The target was a bacterial GDP-mannose pyrophosphatase.

Target sequence: MASNRRPVLKMGIVDIGVESAALPNGVTVELAIVRHPGASAVVALDDDGWIAMLTQYRHAIGGWLREVPAGCRNGGESPLECAQRELREEAGLTARQWDHLGSIVTIPSFCDERIELFLARDLSPSTSQLDFDEVIKVERINIEQALAMVAAGEIIDAKTIAALHHVRVFLKSTGERI

Starting minibinder sequence: SIREIIDLFEMMASSKDSAKRAFGNEMLSVIDDYMEENGLDEGDDEDDEMMLKRFLAAYIKQILGV

Predicted complex (target, then binder):
């Protein structure tokens, strides 16, 4: 019943409104809902098992967070096009081999954000292009080290954790080793 | 209107869901600070409403982006 939405703030990618929702238990409620354009995240893996990892300053966390490259879809982009653009812009890389790993939802209580996860291989250097408000350092980390860092609580970003484990499952299912 | 925006976040801040409540409370605090610093009130001034909307859209984009 999306026709029962009243927009409250709609500007750029930000879309917040009040929706009338008929729930499966038969009640109807009004909910404040954020509508999100979608996002992509990328594990860029080289032939030696190293990935592009960002250390990004996040004011909301009060410090630096280790993340795979990611960002919101621009209008008209496919999830893959978004992944390719974000890898180039944030990590300065392009790739010739792409696989879709899966998707995650992040804030289902009030936002329909869905992040599509990709594996990028056959990497080449390119020119990065950071937004004025992005504070990012790029490093290469061995993917097994990254997984150990997840287990140790040193990588706590949800989309990064999910993407790393998706790569492990994907490569096992294709008979490939990390 | 500014009141309509505040009402939405008050609705979220009253939620039993902890994530929705936390977001609503943060946004109410951000709104209060911005309005005080810039001399805005809940009147019907369209310029004040647009100023707040632009600020909030930029703020929300930063915290909901990946």

Every structure and every verdict on binding here was computed, and none was measured in an experiment.

The first step was Met12→Val in the binder's first helix, where the methionine lay against the target's Ala32 and Phe110. The change left the predicted hold on the target far looser than that of the starting design, which was kept. The variant could not be placed on the target with confidence. Valine is shorter and branches near the backbone, so it probably could not fill the nonpolar space that methionine had reached.

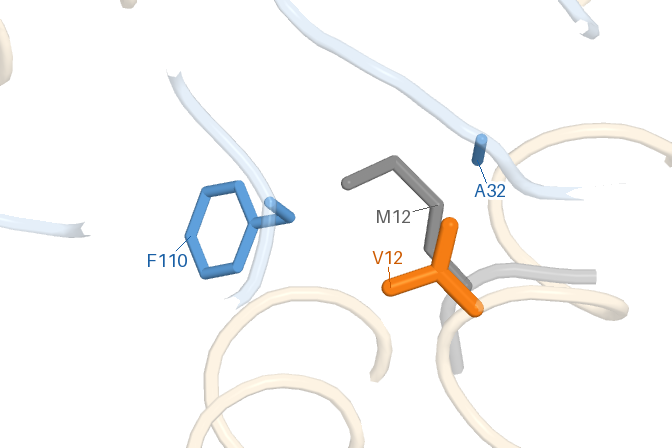
Met12→Val beside the target's Ala32 and Phe110, with the old side chain in gray, the new one in orange and target residues in blue. In every panel, a dashed line is a polar contact in that particular model; the description keeps to bonds found in a majority of the models.

The second step combined Arg54→Lys and Gln62→Glu in the binder's third helix. Arg54 had rested on the target's Met11, and Gln62 had hydrogen-bonded to its Asp133. Applied to the starting design, the pair was predicted to be about neutral for binding, and it was not adopted. Lys54 still met Met11, while Glu62 lay against the target's Arg58 and hydrogen-bonded to the backbone of His59. Exchanging one polar partner for another may have roughly balanced out.

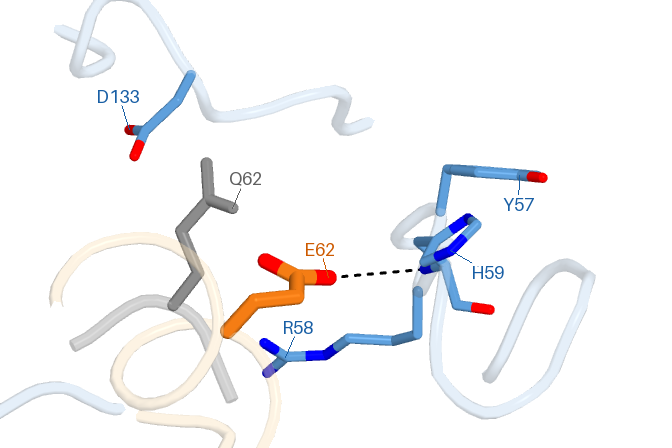
Gln62→Glu with the target's Tyr57, Arg58, His59 and Asp133.

The third step paired Leu8→Thr with Ile60→Tyr. The binder's Leu8 had sat among the target's Val8, Ile16, Gly17 and Ala32, and its Ile60 had touched the target's Val14 and Ile16. Together the changes were a predicted setback, and both were dropped. Thr8 reached only the target's Val8 and Val18, and Tyr60 met Val14 and Val34. Both positions had lost Ile16 and brought a hydroxyl to a greasy strand surface, which may explain the decline, though neither could be blamed alone.

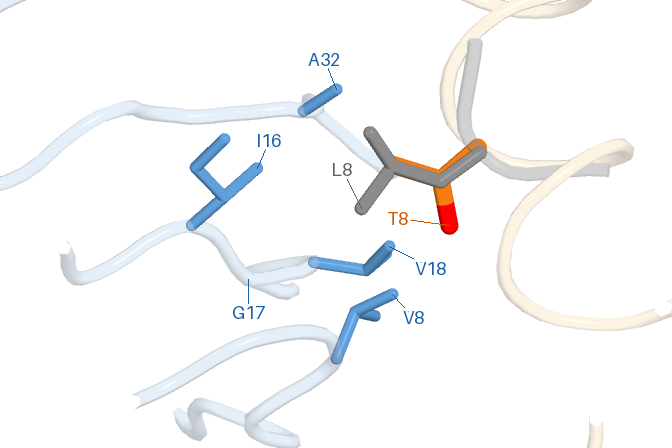
Leu8→Thr with the target's Val8, Ile16, Gly17, Val18 and Ala32.

The fourth step made Phe23→Asn in the binder's second helix and Leu56→Phe in its third. Phe23 had leaned on the target's Phe110, whereas Leu56 had only grazed its Leu9. In the prediction, this variant performed far worse than the starting design and was set aside. No reliable binding arrangement emerged. Asparagine may have given up useful contact between aromatic rings, or the larger residue at 56 may have crowded the binder's helices; the pairing left the cause open.

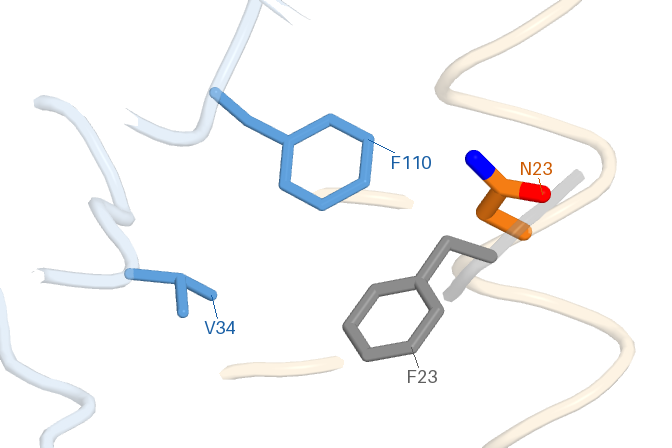
Phe23→Asn near the target's Val34 and Phe110, with the variant laid onto the earlier design's pose.

The fifth step was Met51→Arg, at a position in the binder's third helix that had no lasting contact with the target. On this prediction, the change would make binding essentially no different, so methionine stayed. Arginine found no consistent partner either, suggesting that the position lay outside the interface and could tolerate a charge.

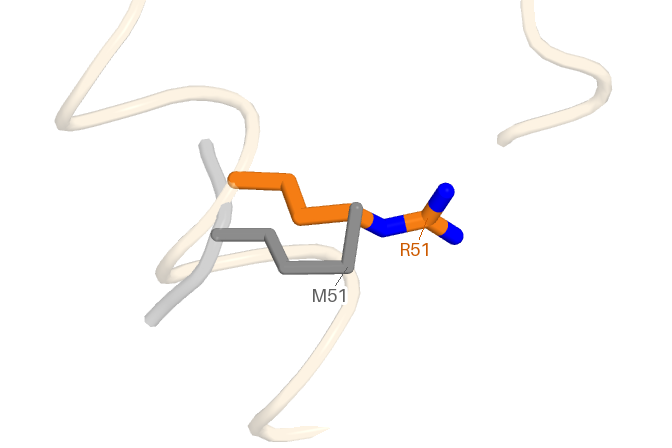
Met51→Arg, with no target residue close enough to be drawn.

The sixth step was Val66→Trp at the binder's C-terminus. The valine had touched the target's Ala39, Ala70, Gly71 and Lys159, and its backbone had hydrogen-bonded to Arg58. The change tightened the predicted hold on the target, and the variant became the best design so far. Trp66 occupied a different site, against the target's Ile13, Val14, Val34, His36, Cys72 and Cys111, with a hydrogen bond to Glu113. Tryptophan offers a broad nonpolar face and a ring NH, a combination that probably suited this largely hydrophobic site with an acidic neighbor.

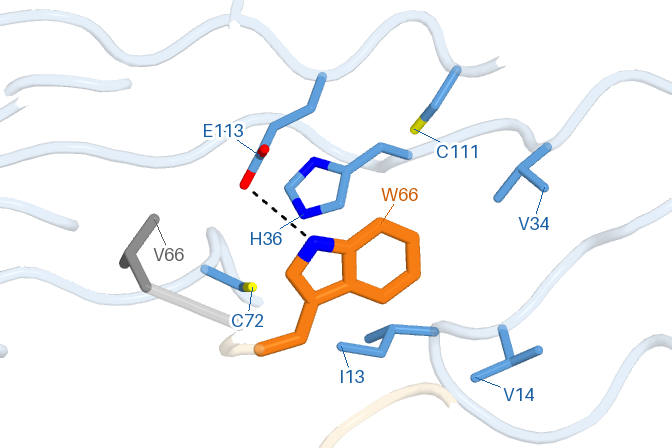
Val66→Trp with the target's Ile13, Val14, Val34, His36, Cys72, Cys111 and Glu113, the old binder laid onto the new pose.

The seventh step, built on the Trp66 design, was Met11→Val in the binder's first helix. That methionine had stretched across the target's Val18, Leu31 and Ala32. Applied to the best design so far, the change was computed to disfavor binding and was not kept. Val11 maintained no contact with the target. Being hydrophobic was apparently not enough, and the side chain also needed the length to reach the strands.

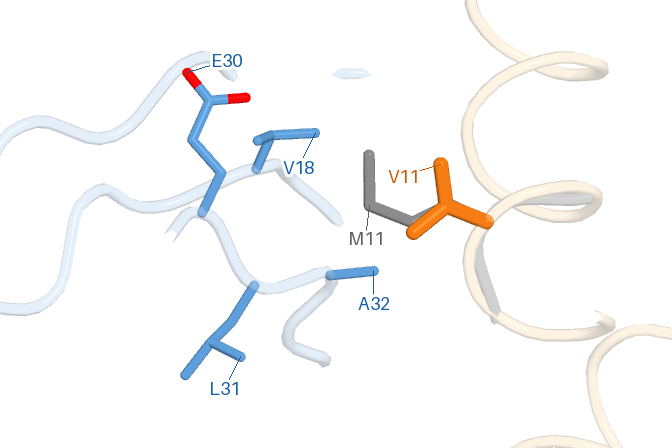
Met11→Val with the target's Val18, Glu30, Leu31 and Ala32.

The eighth step was Lys61→Glu in the binder's third helix, where the lysine lay along the target's Ile13 and Val14. This charge reversal came out as a neutral change for predicted binding, and lysine was retained. Glu61 touched the same two residues, and the binder's Lys53 picked up the target's Met11. Position 61 probably worked through the carbon stem of its side chain, with the charge at the tip mattering little.

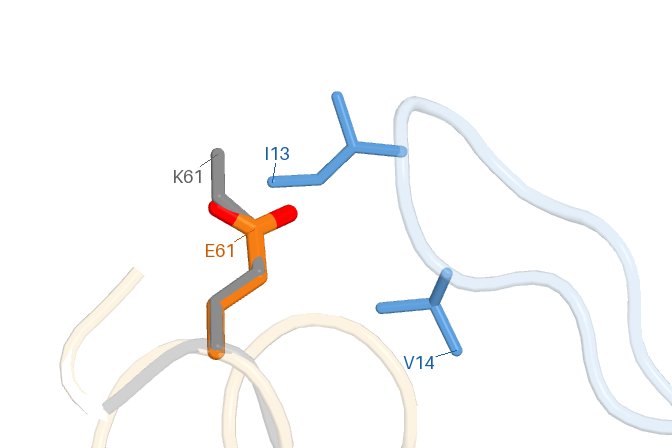
Lys61→Glu with the target's Ile13 and Val14.

The ninth step joined Ala19→Phe in the binder's second helix with Lys53→Leu in its third. Ala19 had just brushed the target's Ser109 and Phe110, and Lys53 had rested against its Leu9. Against the target, the variant was predicted to perform far worse than the best design so far, and neither change went forward. Phe19 met the target's Ile107 and Phe110, and Leu53 met its Leu9 and Met11. Elsewhere, the binder's Leu56 settled against Leu9, while its Ile5 lost the target's Val8. These mostly added contacts did not explain so large a drop, nor show which change caused it.

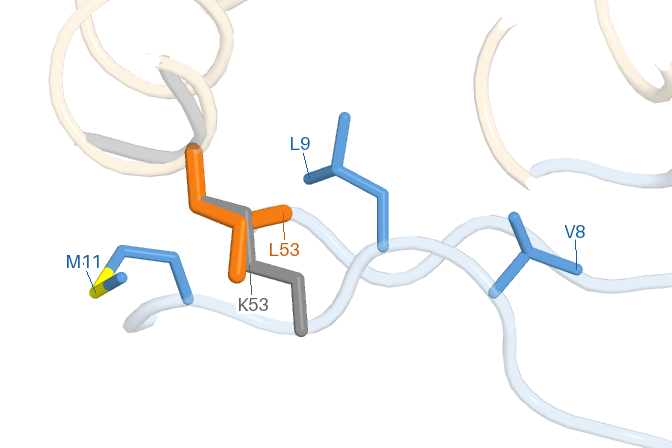
Lys53→Leu with the target's Val8, Leu9 and Met11.

The tenth step made Leu8→Val and Met12→Phe, one turn apart on the binder's first helix. Leu8 had contacted the target's Val8, Ile16, Gly17 and Ala32, and Met12 its Ala32 and Phe110. On this prediction, the pair would make binding stronger, and both changes joined Trp66 in the best design so far. The binder's Val8 kept all of leucine's partners except Gly17, Phe12 kept both of methionine's, and the binder's Met11 gained the target's Glu30. A ring at 12 may have filled the space beside Phe110 more fully, with the smaller residue at 8 making room, but neither change was tried alone.

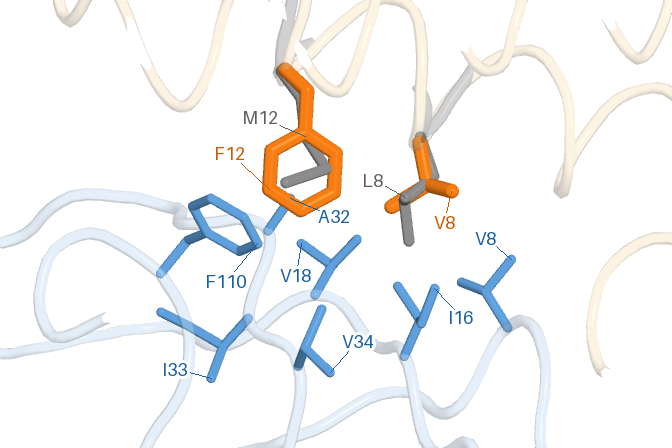
Leu8→Val and Met12→Phe with the target's Val8, Ile16, Val18, Ala32, Ile33, Val34 and Phe110.

The eleventh step was Phe23→Pro, replacing the binder ring that sat against the target's Phe110. It left the modelled hold looser than that of the best design so far, so Phe23 remained. Pro23 still touched Phe110, but proline offers less surface and cannot donate the backbone hydrogen bond that a helix normally uses. Either could have contributed, and a preference for a large ring here would also fit the earlier variant containing Asn23.

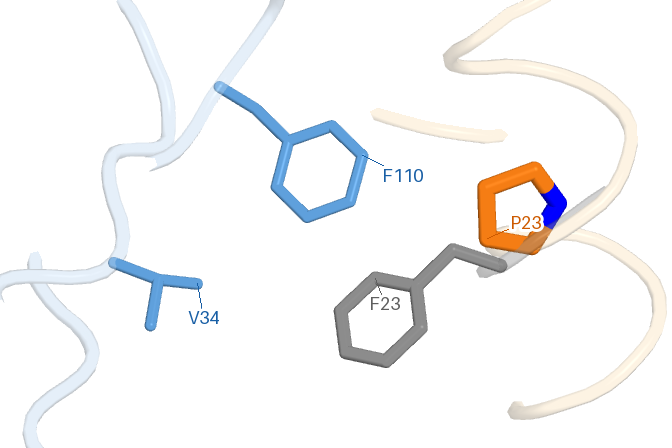
Phe23→Pro with the target's Val34 and Phe110.

The twelfth step was Phe12→Gln, at the binder position bridging the target's Ala32 and Phe110. Applied to the best design so far, it was predicted to disfavor binding heavily and was rejected. Gln12 stayed against Ala32 and hydrogen-bonded to its backbone, but lost Phe110. The new bond apparently could not replace the nonpolar contact. Taken with the valine result, this suggested that position 12 needed both size and hydrophobicity, which methionine and phenylalanine supplied.

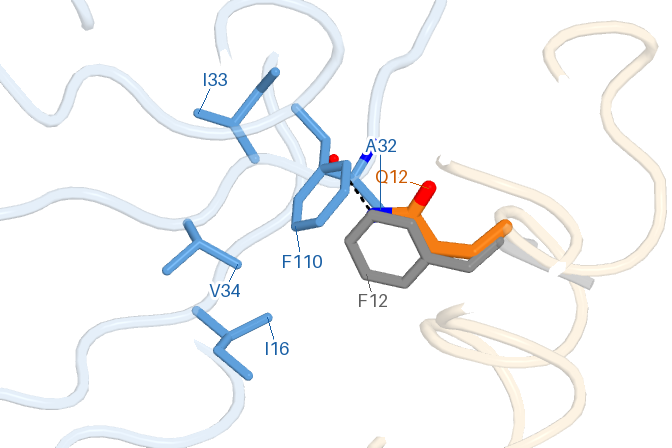
Phe12→Gln with the target's Ile16, Ala32, Ile33, Val34 and Phe110.

The thirteenth step was Trp66→Asp. The binder's tryptophan had nestled among the target's Ile13, Val14, Val34, His36, Cys72 and Cys111 while hydrogen-bonding to Glu113. The change amounted to a large predicted setback, and Trp66 was kept. Asp66 made none of those contacts and lay near the target's Glu90 and Glu134, although the binder's Lys20 gained a hydrogen bond to the backbone of the target's Ser109. Losing the buried ring and bringing negative charges together probably both hurt.

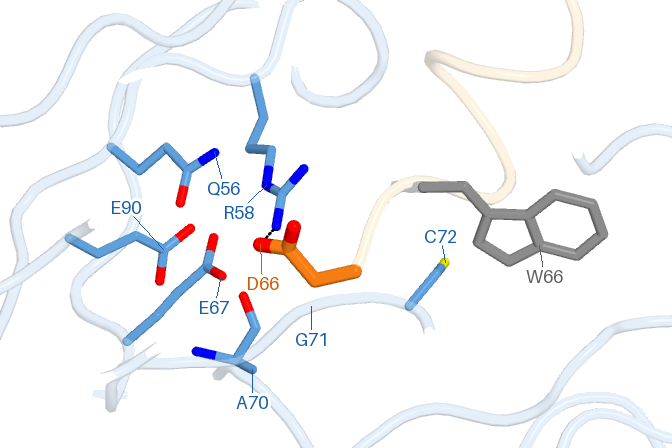
Trp66→Asp with the target's Gln56, Arg58, Glu67, Ala70, Gly71, Cys72 and Glu90.

The fourteenth step was Lys20→Phe in the binder's second helix, where the lysine ran alongside the target's Phe110. The variant's computed performance was far worse than that of the best design so far, and it was discarded. Phe20 touched the target's Ser109 and Phe110, and the binder's Lys61 gained the target's Val14, so the contacts did not account for the loss. Possibly a rigid ring fitted poorly where a flexible lysine could adapt, with Phe12 and Phe23 already gathered around Phe110.

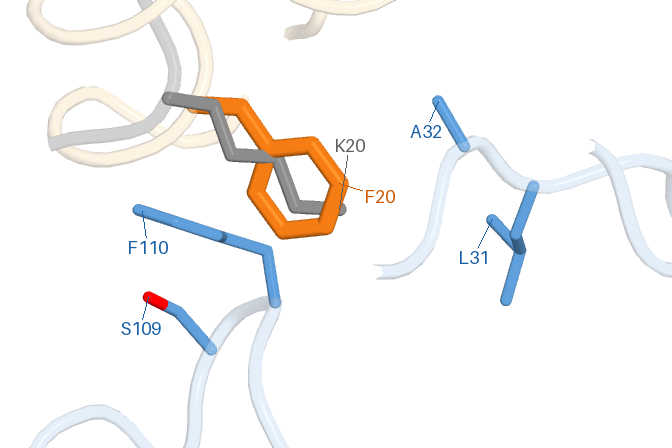
Lys20→Phe with the target's Leu31, Ala32, Ser109 and Phe110.

The fifteenth step tried Gln62→Glu alone, in a design where the binder's glutamine now lay against the target's His59. On this prediction, binding would be about the same, and glutamine stayed. Glu62 made only glancing contact with His59. As in the second step, this position seemed to change its contacts at little cost.

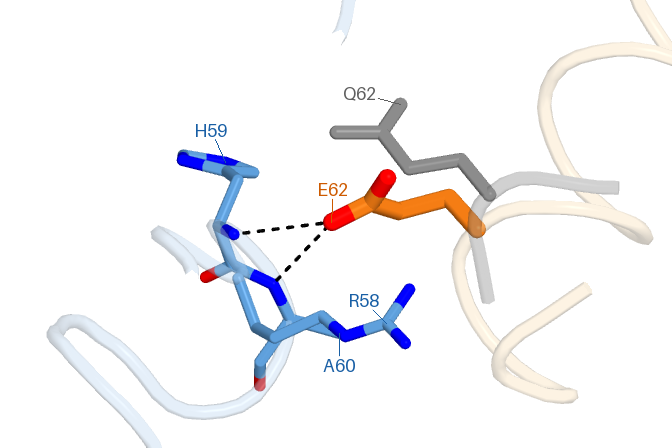
Gln62→Glu with the target's Arg58, His59 and Ala60.

The sixteenth step tried Arg54→Lys alone, with the binder's arginine still resting on the target's Met11. It left the predicted hold about as it was, and arginine was retained. Lys54 preserved the contact, probably because either residue could lay a long carbon stem against the methionine.

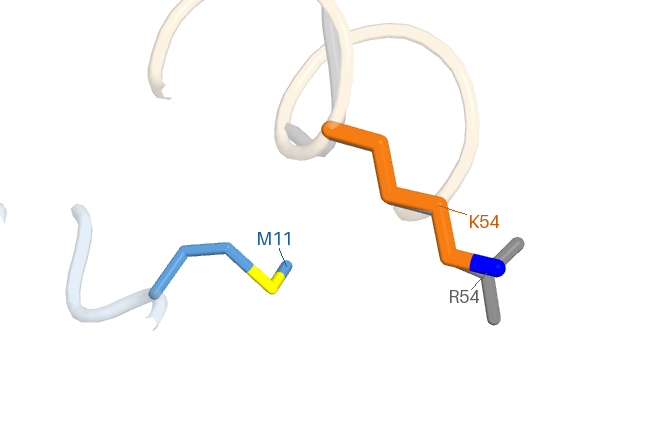
Arg54→Lys with the target's Met11.

The best design overall was the one from the tenth step, carrying Leu8→Val, Met12→Phe and Val66→Trp. It was predicted to bind far better than the starting design, with a confidently modelled interface.

Final sequence: SIREIIDVFEMFASSKDSAKRAFGNEMLSVIDDYMEENGLDEGDDEDDEMMLKRFLAAYIKQILGW

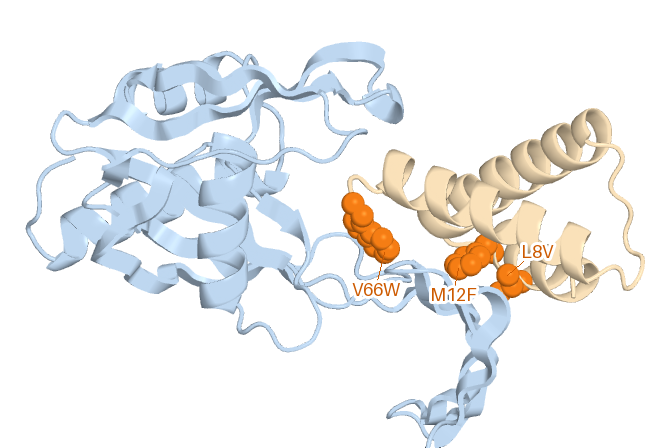
The whole final complex, with the target in pale blue, the binder in pale orange and side chains that differ from the start as orange spheres.

The predictions favored a binder that covered the target's hydrophobic strands and its Phe110 loop with well-fitted nonpolar side chains. The clearest preferences were for a large hydrophobic residue at binder position 12, between the target's Ala32 and Phe110, and for tryptophan at 66, in the site running from Ile13 to Cys111 and bordered by Glu113. Binder position 11 favored the reach of methionine, and Phe23 with Lys20 was the preferred company for Phe110. The binder's Val8, Phe9 and Ile60 added nonpolar cover over the target's Val8, Ile16 and Val14, although their separate contributions were not established. Binder positions 51, 54, 61 and 62 tolerated the charged replacements tried, without gaining from them.

The predictions argued against short side chains at binder positions 11 and 12, a polar one at 12, proline at 23, phenylalanine at 20 and an acidic residue at 66. They also disfavored Thr8 with Tyr60, Asn23 with Phe56, and Phe19 with Leu53, though only as pairs. Extra hydrophobic bulk was no general remedy, and it appeared to help only where the target had a site shaped to receive it.